# Shaping a minibinder for ribosomal protein L7ae

A tryptophan offers its broad ring from one of the strands of our target, the 50S ribosomal protein L7ae from Vibrionales, possibly a single domain of it.

The target sequence: MTPLTFNFDTFDHHAHITSINSVPTQATQFWKRISELSHQNQWILFTAQCPRPSMKQLTRFNTCSSKVIHMKASSYQSEFEIAIKAIQSGNASAVVVSSNIDEFGQRQLNILAKKHQCEVFFTEHSSQVLH

The starting design, an 81-residue minibinder: MSVKEIFFKFFSKGIKLYNKIKKKKDEDIDEDKIDEIIEFAVKKIKKKIKKKKIKDQKKIIKEGKKKLKFFLENIEDSYAQ

In silico complex, binder last:
């Protein structure tokens, strides 16, 4: 039960060239799995702290974009609390969360996701904070 | 129809209406409007669960409203077109 941690923002700049002649990356594996999950009658949720997926990324991997939701930041709840509620909703096949959550919290989210037949993915934090 | 499929349809009705209203207004949707969207979704789902026992219908509606409210209060972007 190992969290997948990677920065999917950079895929748009390099994927066209590297995917032709290279071994699949963690980013490619993530989007392929998201695409598979997006064809179920369940939602794909990204927390506010995750980079916002682009339509190019979704289209490249034949993802059902109508299943994708990017959530807004909360002034009252942590990303961890929101991730728990998203998993517990029972309507998500995937919840994508930033890697700001510590290792213990990540293990707890993975356990909870298995209980709810949901997959949790951990991605690199958005760099927008420095501006 | 499983409970999970019912909740997915519930959410789909609510999220579609949310997107339509947000596109028309081009502004944040307040709590009163969110409650209106939830009641719209409830009306639609009641038709799909009429064959279930009354106690199950009440439970589904209660849980569905709570979960849908969480979603609508926390959506920034939906990629539904």

The binder meets that tryptophan, Trp43, with its first helix. Its third helix also touches the target, and a short strand pairs with the target's strand around His70. All structures and binding outcomes here are computed, and none is measured. Each variant is compared with the template, the best design so far.

## 1. What do Lys4Pro and Glu73Gln do?

In the binder's first helix, Lys4 rests against the target's Gln42. In the third, Glu73 hydrogen-bonds through its backbone to the target's Lys72. The variant scores below the template. Gln73 keeps its bond, while Pro4 has no steady contact. That loss, or proline's poor fit in helices, may be responsible.

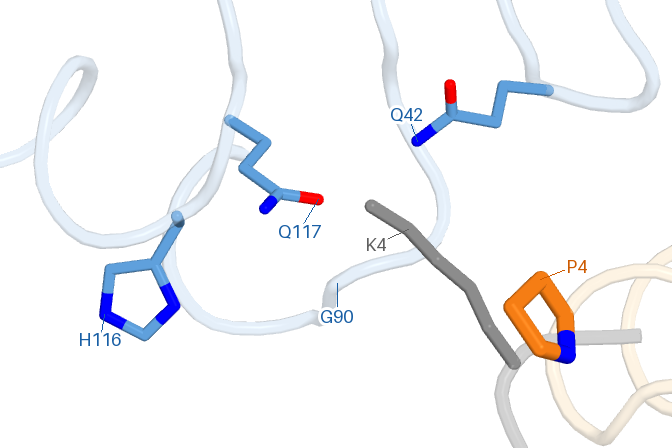
Lys4Pro near the target's Gln42, with the old side chain gray, the new one orange and target residues blue. Throughout, dashed lines are the polar contacts of just the one model drawn; the description keeps to bonds found in a majority of the models.

## 2. How do Phe8Leu and Phe71Val fare?

Phe8 lies against the target's Asn41, Gln42, Trp43 and Lys67, while Phe71, in the third helix, touches its Leu45 and Ser89. Predicted affinity decreases, and the binder cannot be placed with confidence. Smaller side chains may leave this surface poorly covered, though either edit could be the cause.

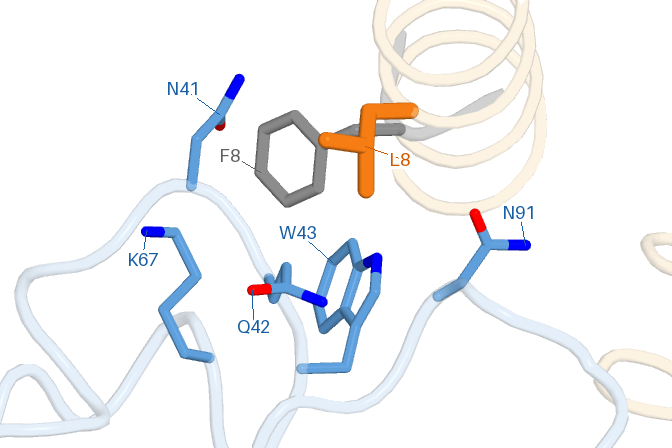
Phe8Leu beside the target's Asn41, Gln42, Trp43 and Lys67.

## 3. What about Phe71Tyr with Glu76Lys?

Phe71, by the target's Leu45 and Ser89, gains a hydroxyl. Glu76, in the binder's strand, normally forms a salt bridge with the target's Arg52 and bonds to its His70 through both side chain and backbone. The variant scores level with the template. Tyr71 touches the target's Trp43, Leu45 and Ile69. Lys76 loses the bridge but keeps the backbone pairing and lies along target residues 70 to 72, which may compensate.

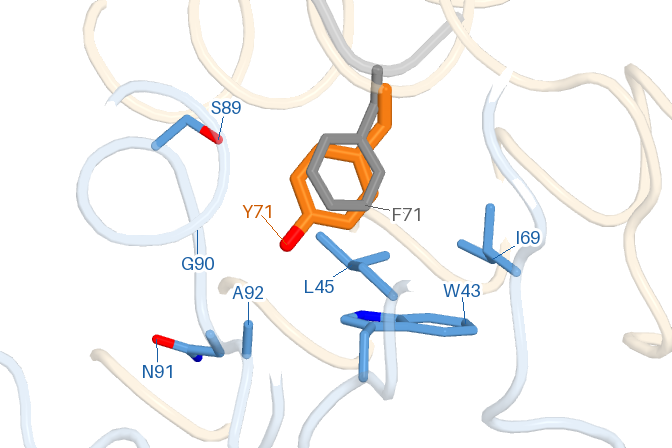
Phe71Tyr among the target's Trp43, Leu45, Ile69 and Ser89.

## 4. Where do Lys67Leu and Glu76Gly lead?

The binder's Lys67, in the third helix, hydrogen-bonds to the backbone of the target's Ser89, and Glu76 engages the target's Arg52 and His70. Predicted affinity holds about steady. Leu67 still touches Ser89, and Gly76 retains only the backbone pairing. The lost side-chain bonds seem dispensable here, perhaps because water competes for them.

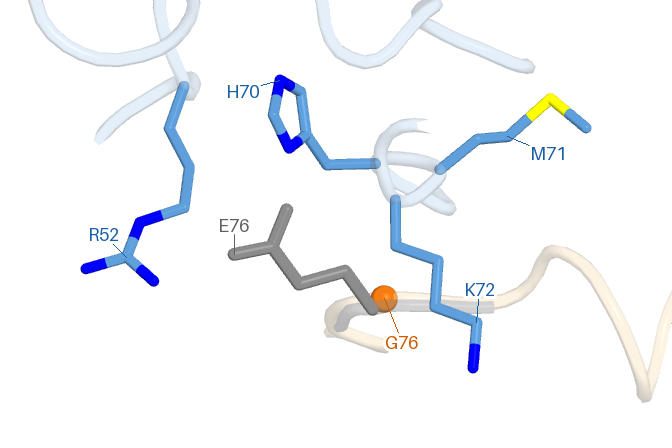
Glu76Gly next to the target's Arg52 and His70.

## 5. What follows from Asp77His and Tyr79Leu?

Asp77, in the strand, forms a salt bridge with the target's Arg52. In the following loop, Tyr79 nestles among the target's Pro53, Met55, Leu58, Ser65 and Val68, hydrogen-bonding to the Pro53 backbone. The modelled interface deteriorates. His77 merely leans on Arg52, and Glu76 loses its bridge too. Leu79 no longer reaches Pro53 or Leu58, so an underfilled pocket is one plausible cause.

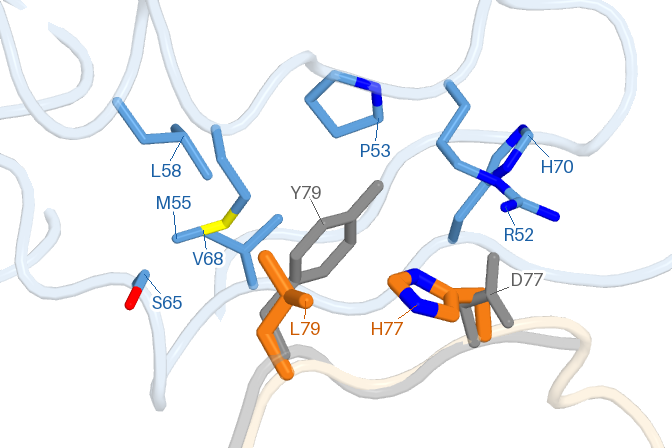
Tyr79Leu and Asp77His with the target's Arg52, Pro53, Met55, Leu58 and Val68.

## 6. Do Phe7Leu and Ala80Ile make a difference?

Phe7, in the first helix, only grazes the target's Asn91, and Ala80, in the final loop, touches its Ser66. The modelled interface is about as good as before. Leu7 remains peripheral, and Ile80 adds contact with the target's Trp43 without evident benefit.

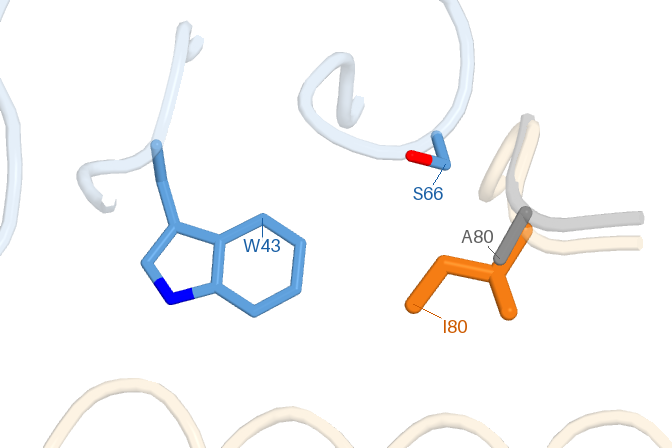
Ala80Ile near the target's Trp43 and Ser66.

## 7. What happens with Asn74Phe and Asp77Tyr?

Asn74, ending the third helix, pairs its backbone with the target's Lys72, while Asp77 bridges to the target's Arg52. This variant is expected to be a stronger binder, and both edits enter the template. The backbone pairing survives at both positions. Phe74 now covers the target's Met71, Ser74 and Ile82, and Tyr77 lies against Arg52. Burying nonpolar surface probably outweighs the lost salt bridge, though neither edit is tested alone.

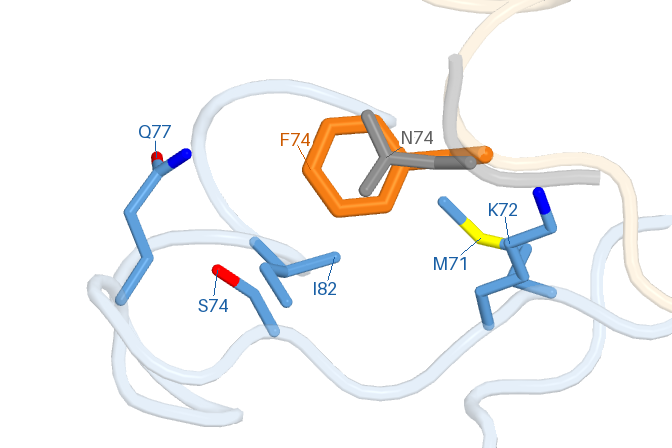
Asn74Phe by the target's Met71, Lys72, Ser74 and Ile82.

## 8. How does the target take Phe74Tyr and Tyr79His?

Phe74 covers the target's Met71 and Ile82, and Tyr79 fills the pocket by its Met55 and Leu58. The pair is predicted to weaken binding. Tyr74 leaves Met71 and Ile82 and hydrogen-bonds to the target's Gln77, while His79 exchanges the pocket for the target's Ser66. Both rings are more polar than before, which may suit these greasy patches poorly.

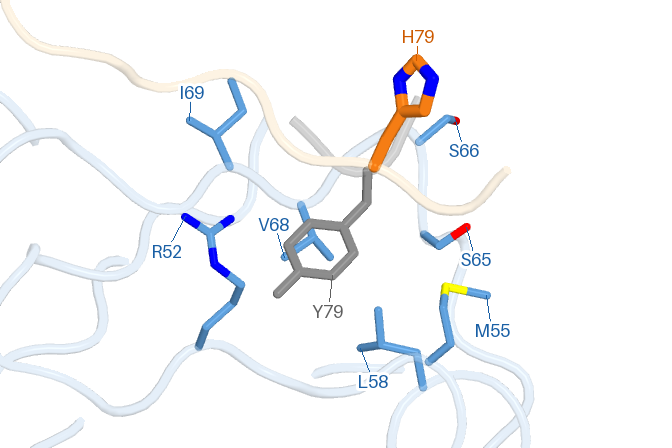
Tyr79His with the target's Met55, Leu58, Ser66 and Val68.

## 9. What comes of Glu39Asp and Phe71Leu?

Glu39, in the second helix, has no lasting target contact. Phe71 now touches the target's Trp43, Leu45 and Ser89. Predicted affinity increases, and both edits are carried forward. Asp39 stays off the interface, and Leu71 settles against the target's Ile69. Leucine may fit more comfortably while staying hydrophobic, but the contacts offer no clear explanation.

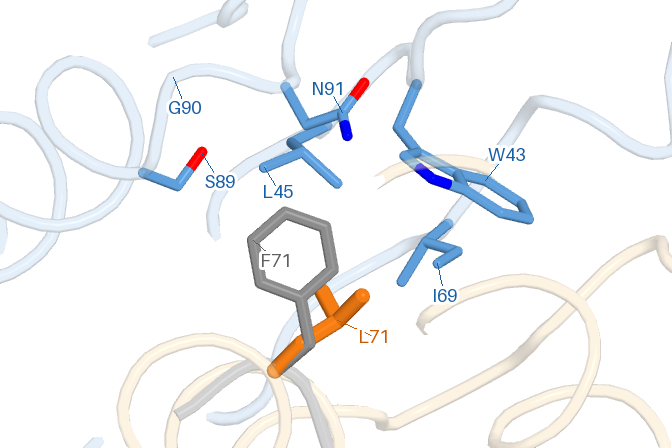
Phe71Leu among the target's Trp43, Leu45, Ile69 and Ser89.

## 10. What do Phe8Gln and Phe74Glu bring?

Phe8 sits by the target's Trp43 and Lys67, and Phe74 by its Met71 and Ile82. The variant scores far below the template, with no reliable binding position. Polar side chains are costly to bury, so two hydrophobic anchors are probably lost at once.

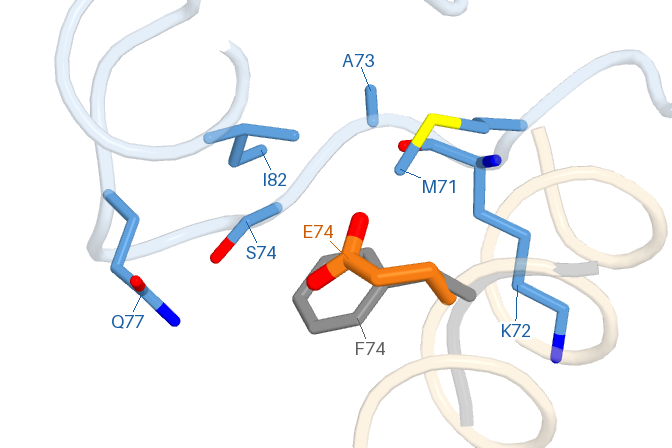
Phe74Glu, laid onto the template's pose, near the target's Met71 and Ile82.

## 11. And Phe70Glu with Tyr79Leu?

Phe70, in the third helix, lies on the target's Met71, Lys85 and Ala86, and Tyr79 occupies the pocket by its Pro53 and Met55. The modelled interface deteriorates sharply, and the binder's placement becomes uncertain. Leu79 fell short of Pro53 in variant 5, and a charge against Met71 and Ala86 likely adds to the cost.

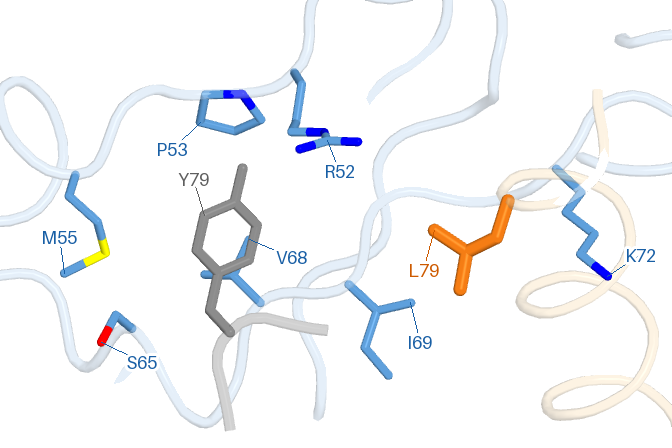
Tyr79Leu, superimposed on the template's pose, by the target's Pro53, Met55 and Val68.

## 12. What is the effect of Phe8Thr and Tyr79Met?

These edits replace the ring beside the target's Trp43 and the ring that bonds to its Pro53. The result is expected to be a much weaker binder, and no trustworthy pose emerges. Threonine is small and methionine lacks tyrosine's hydroxyl, so both patches may be poorly served.

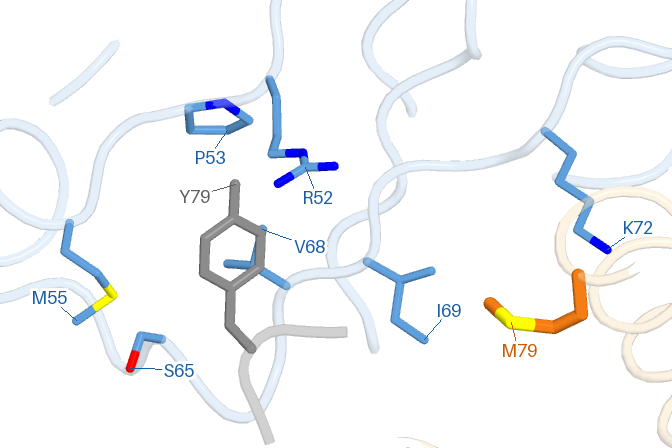
Tyr79Met, placed on the template's pose, with the target's Pro53, Met55 and Val68.

## 13. How do Phe7Ile and Ile15Thr play out?

Phe7 brushes the target's Asn91, and Ile15, further along the first helix, presses on its Trp43. Predicted affinity decreases steeply. Ile7 and Thr15 keep the same partners, so contacts say little about the drop. Since Leu7 was tolerated, suspicion falls on polar threonine against the tryptophan, although either edit could disturb the binder's fold.

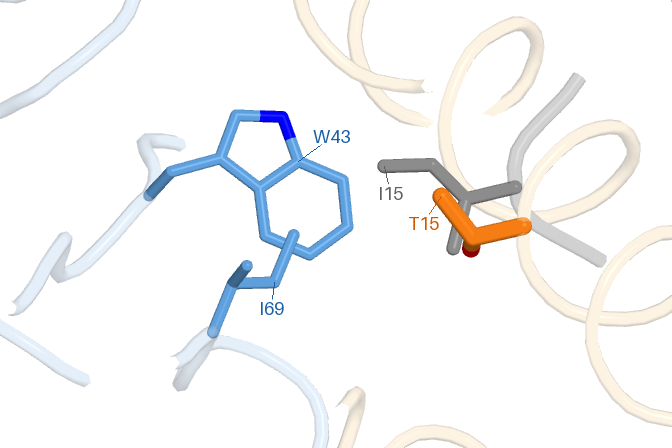
Ile15Thr beside the target's Trp43 and Ile69.

## 14. What changes with Ser12Val and Lys67Gln?

Ser12, in the first helix, hardly reaches the target's Trp43, and the binder's Lys67 bonds to the target's Ser89 backbone. The variant scores about the same as the template. Val12 now meets Trp43, and Gln67 keeps the bond and adds one to the target's Asn91. As in variant 4, position 67 looks permissive.

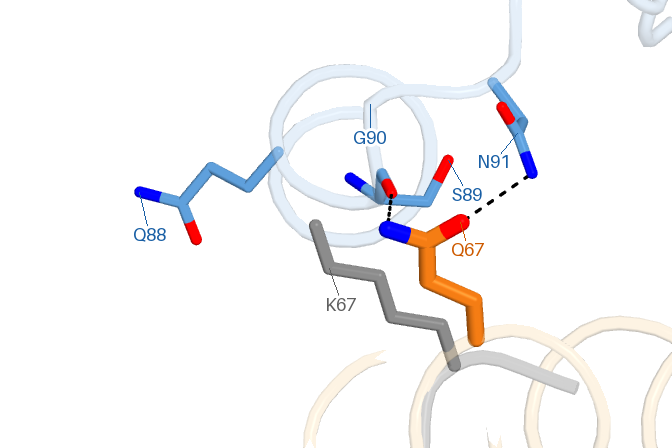
Lys67Gln by the target's Ser89, Gly90 and Asn91.

## 15. Where do Lys48Ala and Ala80Leu take the design?

Lys48, in the second helix, makes no consistent target contact, while Ala80 touches the target's Ser66. The edits are predicted to strengthen binding greatly, and both join the template. Ala48 stays clear of the target, and Leu80 still touches Ser66. The binder's Lys67 gains the target's Gly90 and Asn91, while its Phe11 loses Trp43 and Asn91. Leucine may cover more surface and alanine may steady its helix, but the contacts do not account for so large a gain, especially as Ile80 brought none.

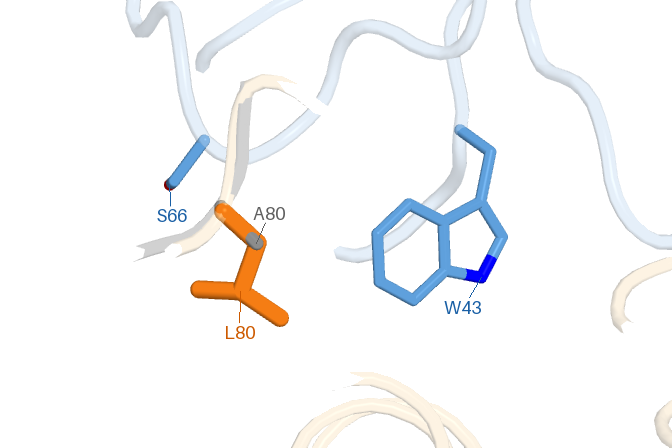
Ala80Leu near the target's Ser66 and Trp43.

## 16. What do Glu76Trp and Leu80Gln yield?

Glu76 engages the target's Arg52 and His70, and Leu80 rests on its Ser66. This variant scores far below the template. Trp76 keeps the backbone pairing but loses the side-chain bonds, and Gln80 still touches Ser66. Lysine and glycine were tolerated at 76 in an earlier template, so tryptophan's bulk or the loss of leucine seems a likelier cause than the missing salt bridge.

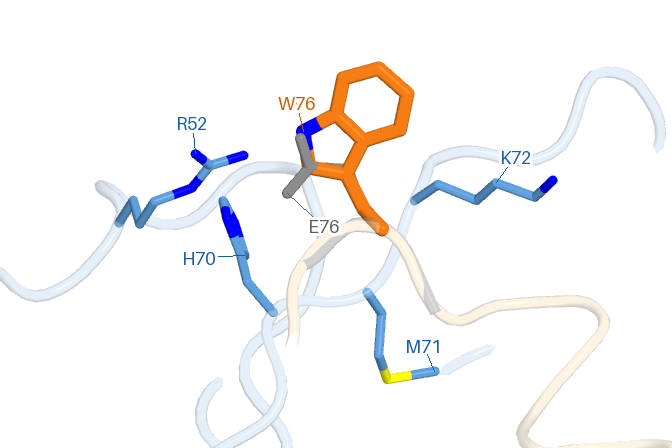
Glu76Trp with the target's Arg52, His70, Met71 and Lys72.

## What this target wants

The best design is variant 15, carrying Glu39Asp, Lys48Ala, Phe71Leu, Asn74Phe, Asp77Tyr and Ala80Leu. It scores far above the start, and its interface is predicted with confidence.

Its sequence: MSVKEIFFKFFSKGIKLYNKIKKKKDEDIDEDKIDEIIDFAVKKIKKAIKKKKIKDQKKIIKEGKKKLKFLLEFIEYSYLQ

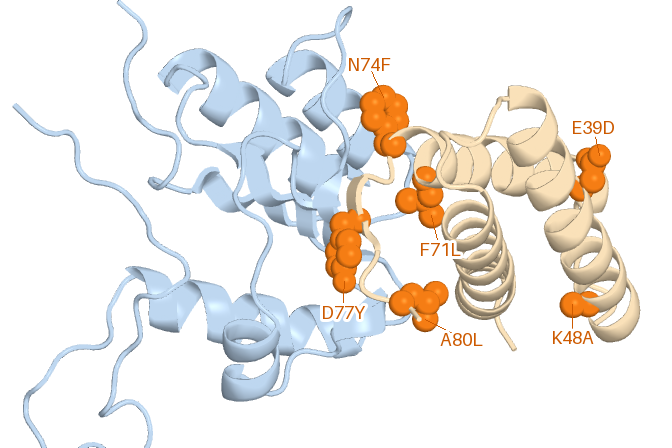
The final complex, target pale blue and binder pale orange, with side chains that differ from the start as orange spheres.

Because edits came in pairs, each position's role is an inference. The predictions favor hydrophobic side chains arranged around a backbone pairing with the target's Val68, His70 and Lys72. The binder's Phe8, Ile15 and Leu71 gather at the target's Trp43. Phe70 and Phe74 cover the target's Met71 and the neighboring helix, and Tyr79 fills the pocket by the target's Met55 while bonding to its Pro53. Tyr77 against the target's Arg52 and Leu80 against its Ser66 complete the preferred set.

Binder position 67 accepts varied side chains, and the salt bridges to Arg52 appear optional. The predictions argue against shrinking the rings at 8 and 79, putting polar residues at 15, 70 or 74, introducing proline at 4, and combining tryptophan at 76 with glutamine at 80.